The surface that this nanobody comes to cover on its target, a bacterial plasmid stabilization protein, is mostly helical, with a small contribution from a strand. It mixes aromatic, aliphatic and charged side chains. All structures and outcomes here are computed predictions, untested by experiment.

Target sequence: MVEIIYKPSFIDKYNGLEKDLQAEVLEKIELFKNPRNHRHLKVHKLHGRLRGRYSFSINYKYRIVFSYISKNQVRLLSIGDHDVYK

Starting nanobody: QVQLQESGGGLVQAGGSLRLSCAASGSDFSSYAWTWYRQAPGKQREWVATMLPNGRKNYASSVEGRFTLSRDNAKNTVYLQMNSLKPEDTAVYYCNLRTIIGSYWGQGTQVTVSS

Co-folded model of the target and the binder:
Amino acid sequence: MVEIIYKPSFIDKYNGLEKDLQAEVLEKIELFKNPRNHRHLKVHKLHGRLRGRYSFSINYKYRIVFSYISKNQVRLLSIGDHDVYK
Amino acid sequence: QVQLQESGGGLVQAGGSLRLSCAASGSDFSSYAWTWYRQAPGKQREWVATMLPNGRKNYASSVEGRFTLSRDNAKNTVYLQMNSLKPEDTAVYYCNLRTIIGSYWGQGTQVTVSS
Repeated sequence: MVEIIYKPSFIDKYNGLEKDLQAEVLEKIELFKNPRNHRHLKVHKLHGRLRGRYSFSINYKYRIVFSYISKNQVRLLSIGDHDVYK
Repeated sequence: QVQLQESGGGLVQAGGSLRLSCAASGSDFSSYAWTWYRQAPGKQREWVATMLPNGRKNYASSVEGRFTLSRDNAKNTVYLQMNSLKPEDTAVYYCNLRTIIGSYWGQGTQVTVSS
């Protein structure tokens, strides 16, 4: 449904995560591919320094930042909590 | 390149057991999801079981309680212990190693369960 492109720095970030978080990331990315799950994942537009970008939740603390390339194609940019916005 | 090799398939009587192995060539694959699929002749490929990076295991309802995943990280190998086998379990079993950038498939191993 949604095609995903991965920024190389996103891949590096993922590989450095704790295994529990890696498992959650993989599960949430699969859900994100189906737009039906976007409300549940709390997809929303970001403001301020990250204006023009979006995020979705991995869990209560972590989220993924992404941008749209087209209506059905996104680029995953980063993973984190408050540090992802710096 | 990542290469996957399944093994352990064969012919077994109903009620019997087999252990499938999926070995990956290369370095540490502990950050990947390891998945077993199966495909019987004339049917669509069916998800069987997944082991996540944190060791959590999920099973299809048709095999839960009978099939068990395990992993040997030193050998980059995941195992599927299949107990109480039924004729309905007859299929080619495929190992899939999923990364965030794509997936790798093995060639499959045939499991045949006779009545």

Residues are numbered sequentially along each chain, without an antibody numbering scheme. Every replacement is in the binder, and each variant is made from and compared with the parent sequence, meaning the best design so far.

The first variant combines S30→T in CDR1 with I101→S in CDR3. The starting design has no reliable placement on the target, so neither old residue has assignable contacts. Seemingly, the variant's predicted affinity is lower than that of the parent sequence. It cannot be placed reliably either, so contacts offer no explanation, and it is dropped.

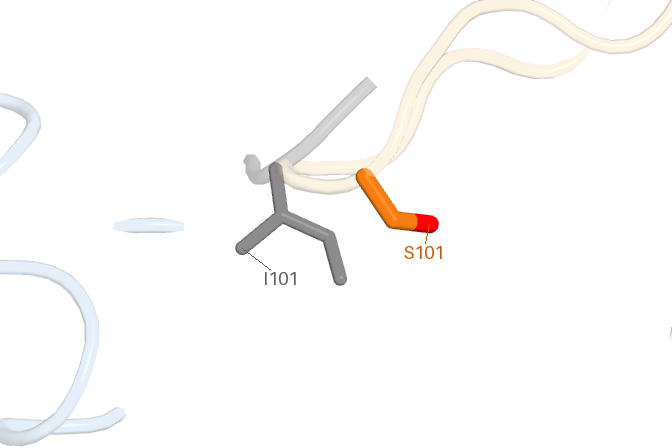
I101→S is shown with the old binder laid onto the new pose, the old side chain gray and the new one orange; target residues, blue in close-ups, are too distant to appear here. Dashes in these pictures mark polar contacts in a single prediction; the text goes by what most predictions agree on, which may be fewer bonds.

Next come A33→S in CDR1 and P53→Y in CDR2, again at positions without defined partners. With these replacements, the binder likely ranks below the parent sequence in predicted binding. Its placement remains uncertain, as does the cause, and neither is kept.

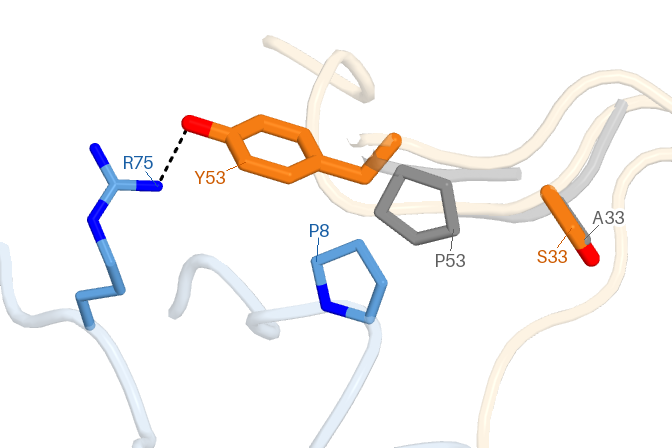
P53→Y and A33→S are shown with target P8 and R75, the old binder laid onto the new pose.

Another variant pairs N58→R in CDR2 with I100→L in CDR3, still with no old contacts to consult. The computed call is that it is better. A credible pose now emerges: binder R58 forms a salt bridge with target E27, and binder L100 rests against target Y6, F10, I11 and Y14. A charge pair and a hydrophobic anchor could together fix the orientation, though their contributions cannot be separated. Both are carried forward.

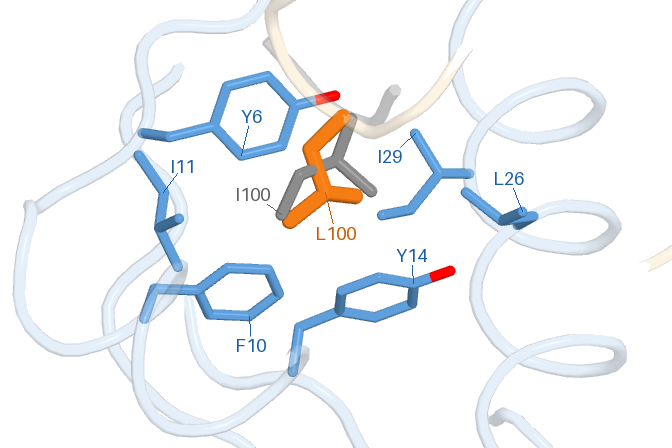
I100→L is shown with target Y6, F10, I11, Y14, L26 and I29.

S31→L replaces a CDR1 serine that makes a backbone hydrogen bond with target Y14 and another hydrogen bond with Q22. In predicted binding, the advantage goes to the parent sequence, which stays. The variant no longer settles convincingly on the target. Leucine is bulkier and lacks serine's hydroxyl, which may matter in this particular pose.

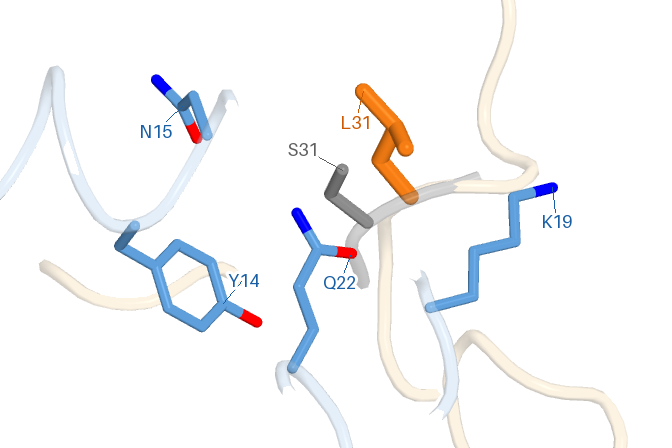
S31→L is shown with target Y14, N15, K19 and Q22.

L52→F enlarges a CDR2 leucine lying against target A23 and E27. In modelled binding, this presumably makes the binder inferior to the parent sequence. No dependable pose remains, perhaps because the rigid ring does not fit where the loop currently sits. Leucine stays.

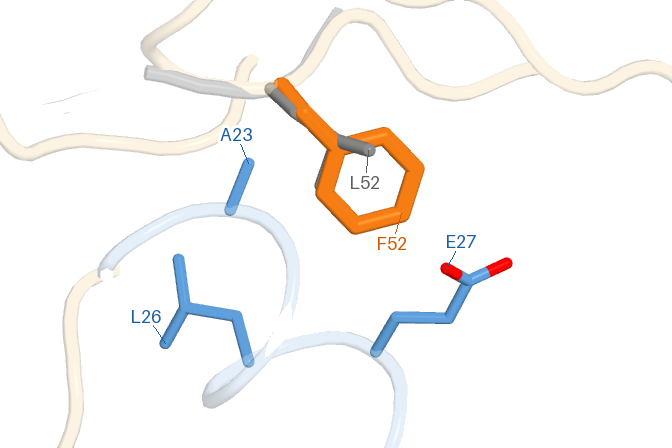
L52→F is shown with target A23, L26 and E27.

P53→T and R58→N alter CDR2 together. The proline contacts target Q22, A23 and L26, while the arginine pairs with E27. If the binder undergoes both, its complex is expected to form far less readily, and the variant is discarded. Its placement becomes uncertain. Losing proline's backbone restraint, arginine's charge or both could be responsible.

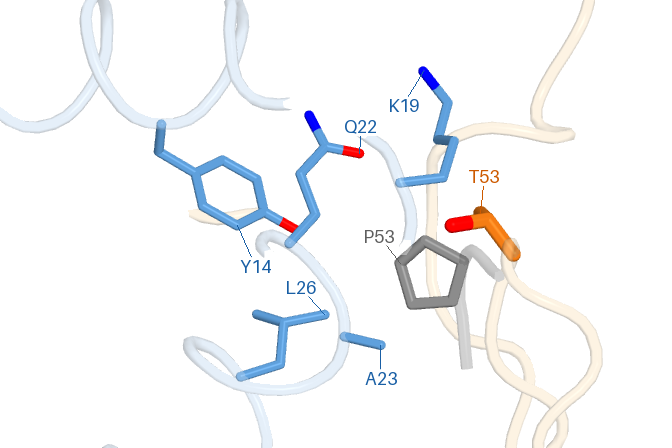
P53→T is shown with target Y14, K19, Q22, A23 and L26, the variant laid onto the parent's pose.

P53→Y and R58→S replace the same helix-contacting proline and salt-bridging arginine. This variant's predicted affinity appears far lower than that of the parent sequence, and it too is dropped without a trustworthy pose. Tyrosine offers more surface than threonine, but again the proline ring and the positive charge disappear together, so neither loss can be singled out.

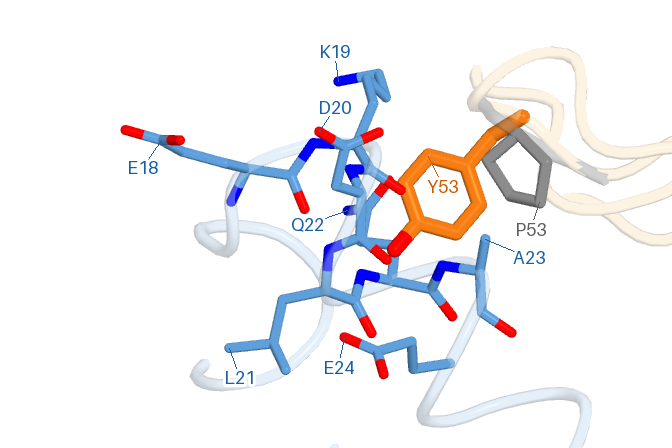
P53→Y is shown with target E18 through E24, the variant laid onto the parent's pose.

R58→Q and R98→H remove two arginines. Binder R58 pairs with target E27, while R98, in CDR3, lies against target E30 and forms a salt bridge with it, close to the like charge of K33. With these replacements, the binder likely ranks far below the parent sequence in modelled binding. The pose becomes unreliable, plausibly because neither glutamine nor a mostly neutral histidine supplies the charge that these glutamates attract. Both arginines stay.

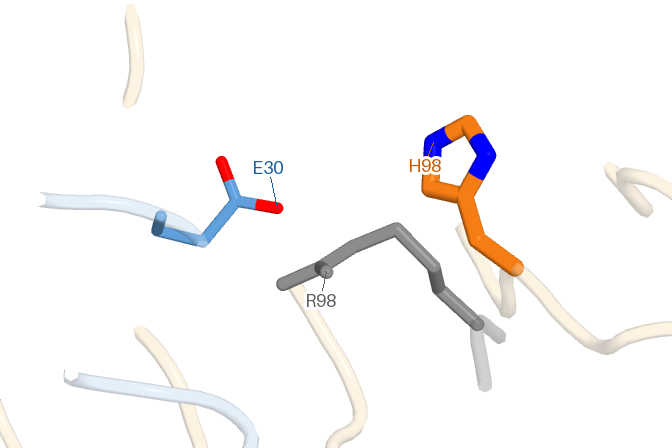
R98→H is shown with target E30, the variant laid onto the parent's pose.

N54→S shortens a CDR2 residue that touches target K19, D20 and A23 and hydrogen-bonds to D20. The predicted call is better, and serine is kept. It bonds to D20 through both a backbone and a side-chain hydrogen bond, suggesting that a smaller polar residue lets the loop approach more comfortably. The pose also shifts. Binder S31 and P53 now meet target K19, S31 gives up its bonds to Y14 and Q22, and binder L52 moves from target E27 to D20.

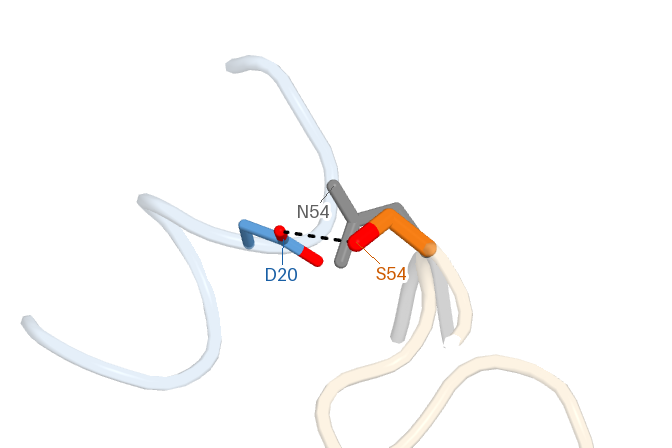
N54→S is shown with target D20, the old binder laid onto the new pose.

L52→F is tried in this new setting, where the leucine leans on target D20. In computed binding, the parent sequence holds a large advantage and is retained. The variant has no dependable placement. A large nonpolar ring may be hard to accommodate beside that aspartate, although there are no new contacts to confirm this.

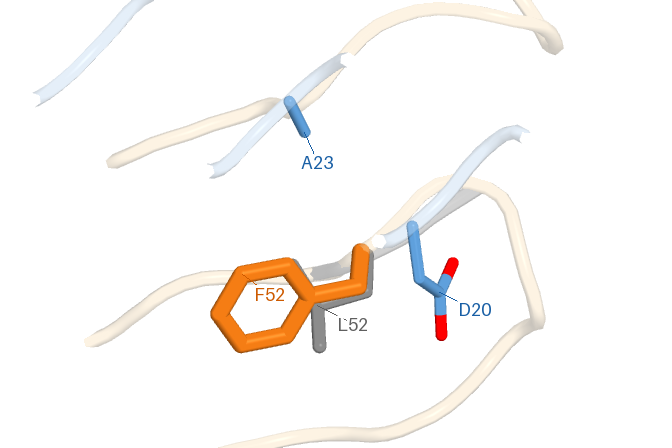
L52→F is shown with target D20 and A23, the variant laid onto the parent's pose.

S31→L and A33→L put two leucines into CDR1. The serine contacts target K19, and the alanine only grazes A23. In predicted binding, the pair makes the binder superior to the parent sequence, and both are adopted. Binder L31 lies against target K19 and A23, while L33 reaches L26 and E30. The pose shifts again: binder L52 returns from target D20 to E27, and P53 trades K19 and D20 for L26 and E27. The leucines probably cover more of the helix's nonpolar surface, including the carbon stems of its charged residues. Since S31→L alone lost earlier, its value may depend on L33 or on the intervening S54.

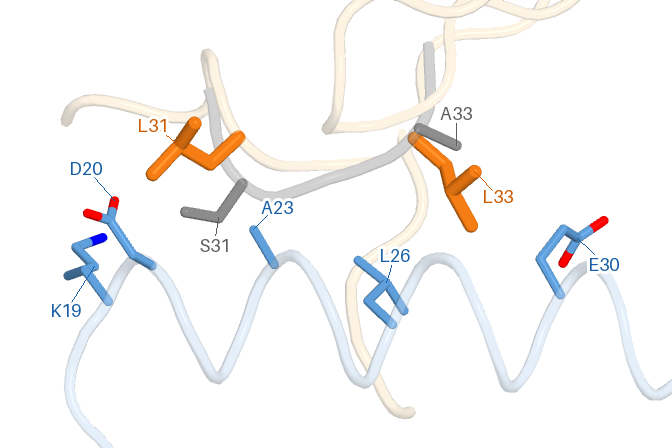
S31→L and A33→L are shown with target K19, D20, A23, L26 and E30, the old binder laid onto the new pose.

L52→F now comes with G102→E in CDR3. The leucine touches target E27, and the glycine has no consistent partner. With both replacements, the complex is predicted to form more readily, so both are carried forward. Binder F52 spreads across target E27, E30 and L31, while E102 makes no lasting contact. Binder R56 gains target L31, and T99 and L100 gain L26, whereas P53 loses L26 and I101 loses Y6. The shifted pose may finally give the ring a surface to lie on, but an indirect effect of E102 cannot be excluded. A replacement that loses twice can still belong in a better design once its surroundings change.

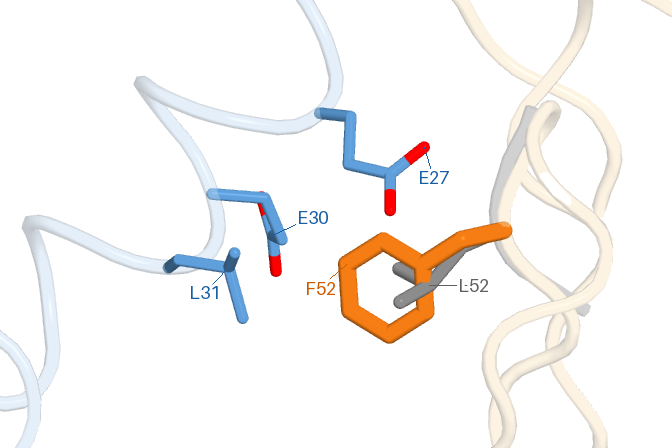
L52→F is shown with target E27, E30 and L31.

S54→E replaces the CDR2 serine, whose backbone and side-chain hydrogen bonds have by now moved to target E27. Seemingly, the variant's modelled affinity is far lower than that of the parent sequence. Binder E54 touches target A23 but brings its negative charge close to E27. Among other rearrangements, binder L33 loses target L26, and F52 and R56 lose target L31. Lost hydrogen bonds, added length and repulsion are all plausible causes. Serine stays.

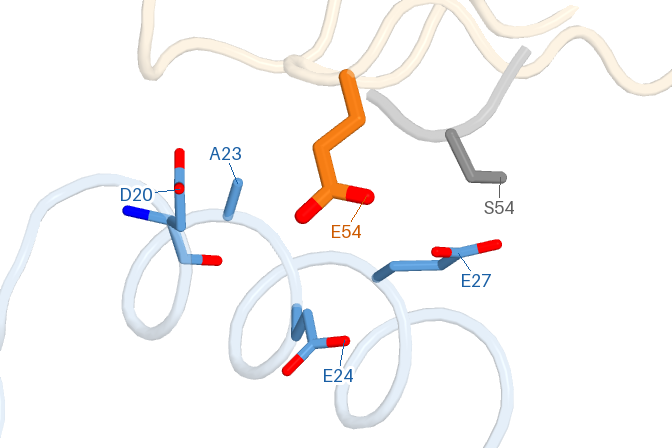
S54→E is shown with target D20, A23, E24 and E27.

R98→Q and L100→W change CDR3. The arginine pairs with target E30 near K33, and the leucine nestles among target Y6, Y14, L26 and I29. With these replacements, the binder likely ranks far below the parent sequence in predicted binding, and neither is kept. No reliable pose survives. Glutamine cannot form the salt bridge, and tryptophan may be too large for the hydrophobic patch; either could account for the loss.

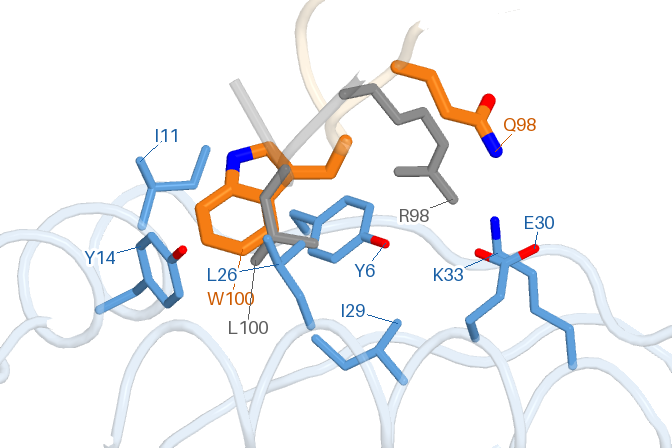
L100→W and R98→Q are shown with target Y6, I11, Y14, L26, I29, E30 and K33.

Y32→W enlarges a CDR1 aromatic residue that only brushes target L26. In computed binding, this presumably makes the binder superior to the parent sequence, and it is kept. Tryptophan makes the same marginal contact, so the interface contacts do not explain the gain.

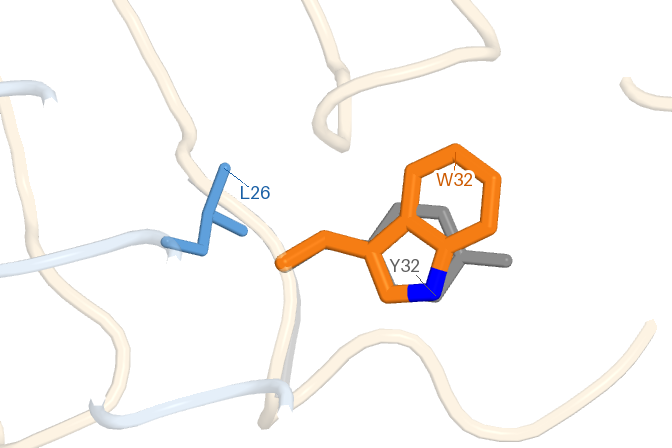
Y32→W is shown with target L26.

L33→F replaces the CDR1 leucine resting on target L26 and E30. If the binder undergoes this change, its complex is expected to form far less readily, so leucine stays. Phenylalanine keeps the same partners, but its neighbours rearrange. Binder L31 swaps target K19 for Q22, P53 swaps A23 for L26, and F52 loses target L31. A new salt bridge between binder D28 and target K19 apparently does not compensate. The ring may crowd a space that leucine fills well.

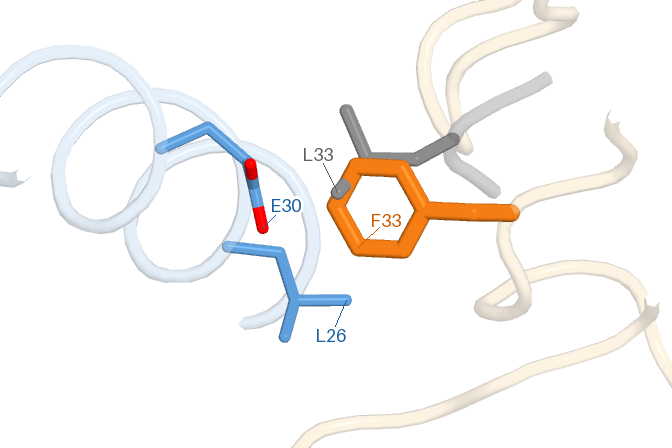
L33→F is shown with target L26 and E30.

S54→R in CDR2 is paired with T99→S in CDR3. The serine hydrogen-bonds to target E27, and the threonine sits against L26. In predicted binding, the advantage lies heavily with the parent sequence, which is retained. Binder R54 contacts target A23 and E24, forming a salt bridge with E24, but the bonds to E27 are gone. Binder S99 scarcely reaches target L26, and L100 loses L26 and I29 while gaining I11, although P53 picks up L26. The new charge pair probably cannot repay the lost hydrogen bonds and looser packing, though the two replacements cannot be judged separately.

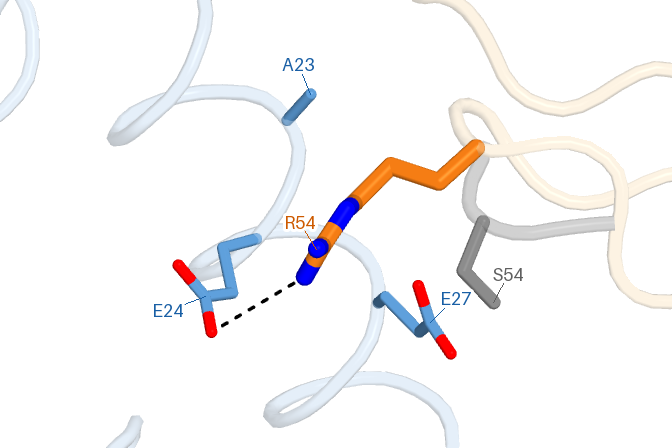
S54→R is shown with target A23, E24 and E27.

The best design overall is the Y32→W variant, which is predicted to bind far better than the start. It carries S31→L, Y32→W, A33→L, L52→F, N54→S, N58→R, I100→L and G102→E.

Final sequence: QVQLQESGGGLVQAGGSLRLSCAASGSDFSLWLWTWYRQAPGKQREWVATMFPSGRKRYASSVEGRFTLSRDNAKNTVYLQMNSLKPEDTAVYYCNLRTLIESYWGQGTQVTVSS

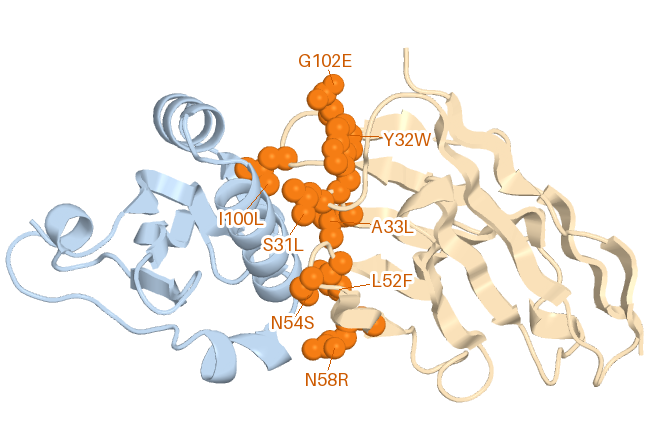
The whole final complex is shown with the target pale blue, the binder pale orange and the side chains that differ from the start as orange spheres.

Against this target, the predictions favor medium-sized hydrophobic side chains around target L26. Binder L100 occupies the patch formed by target Y6, Y14, L26 and I29, flanked by T99 on L26 and I101 on I11. Binder L31, L33 and P53 cover the helix from target K19 to E30. Phenylalanine at binder position 52 extends that cover to target L31, but it is favored only in a design that also has the CDR1 leucines and E102. Tryptophan is preferred at position 32 for no evident contact reason.

The predictions also favor polar partners for the target's glutamates: a small hydrogen-bonding serine at binder position 54 and an arginine at 56 for E27, and an arginine at 98 for E30. Binder R58 pairs with E27 early on and every variant removing it loses, but it is never changed alone and is not among the final contacts. The changes to avoid are long charged residues at position 54 and phenylalanine at 33. On the less direct evidence of paired replacements, it also seems best to avoid tryptophan at 100 and the removal of P53 or the salt-bridging arginines.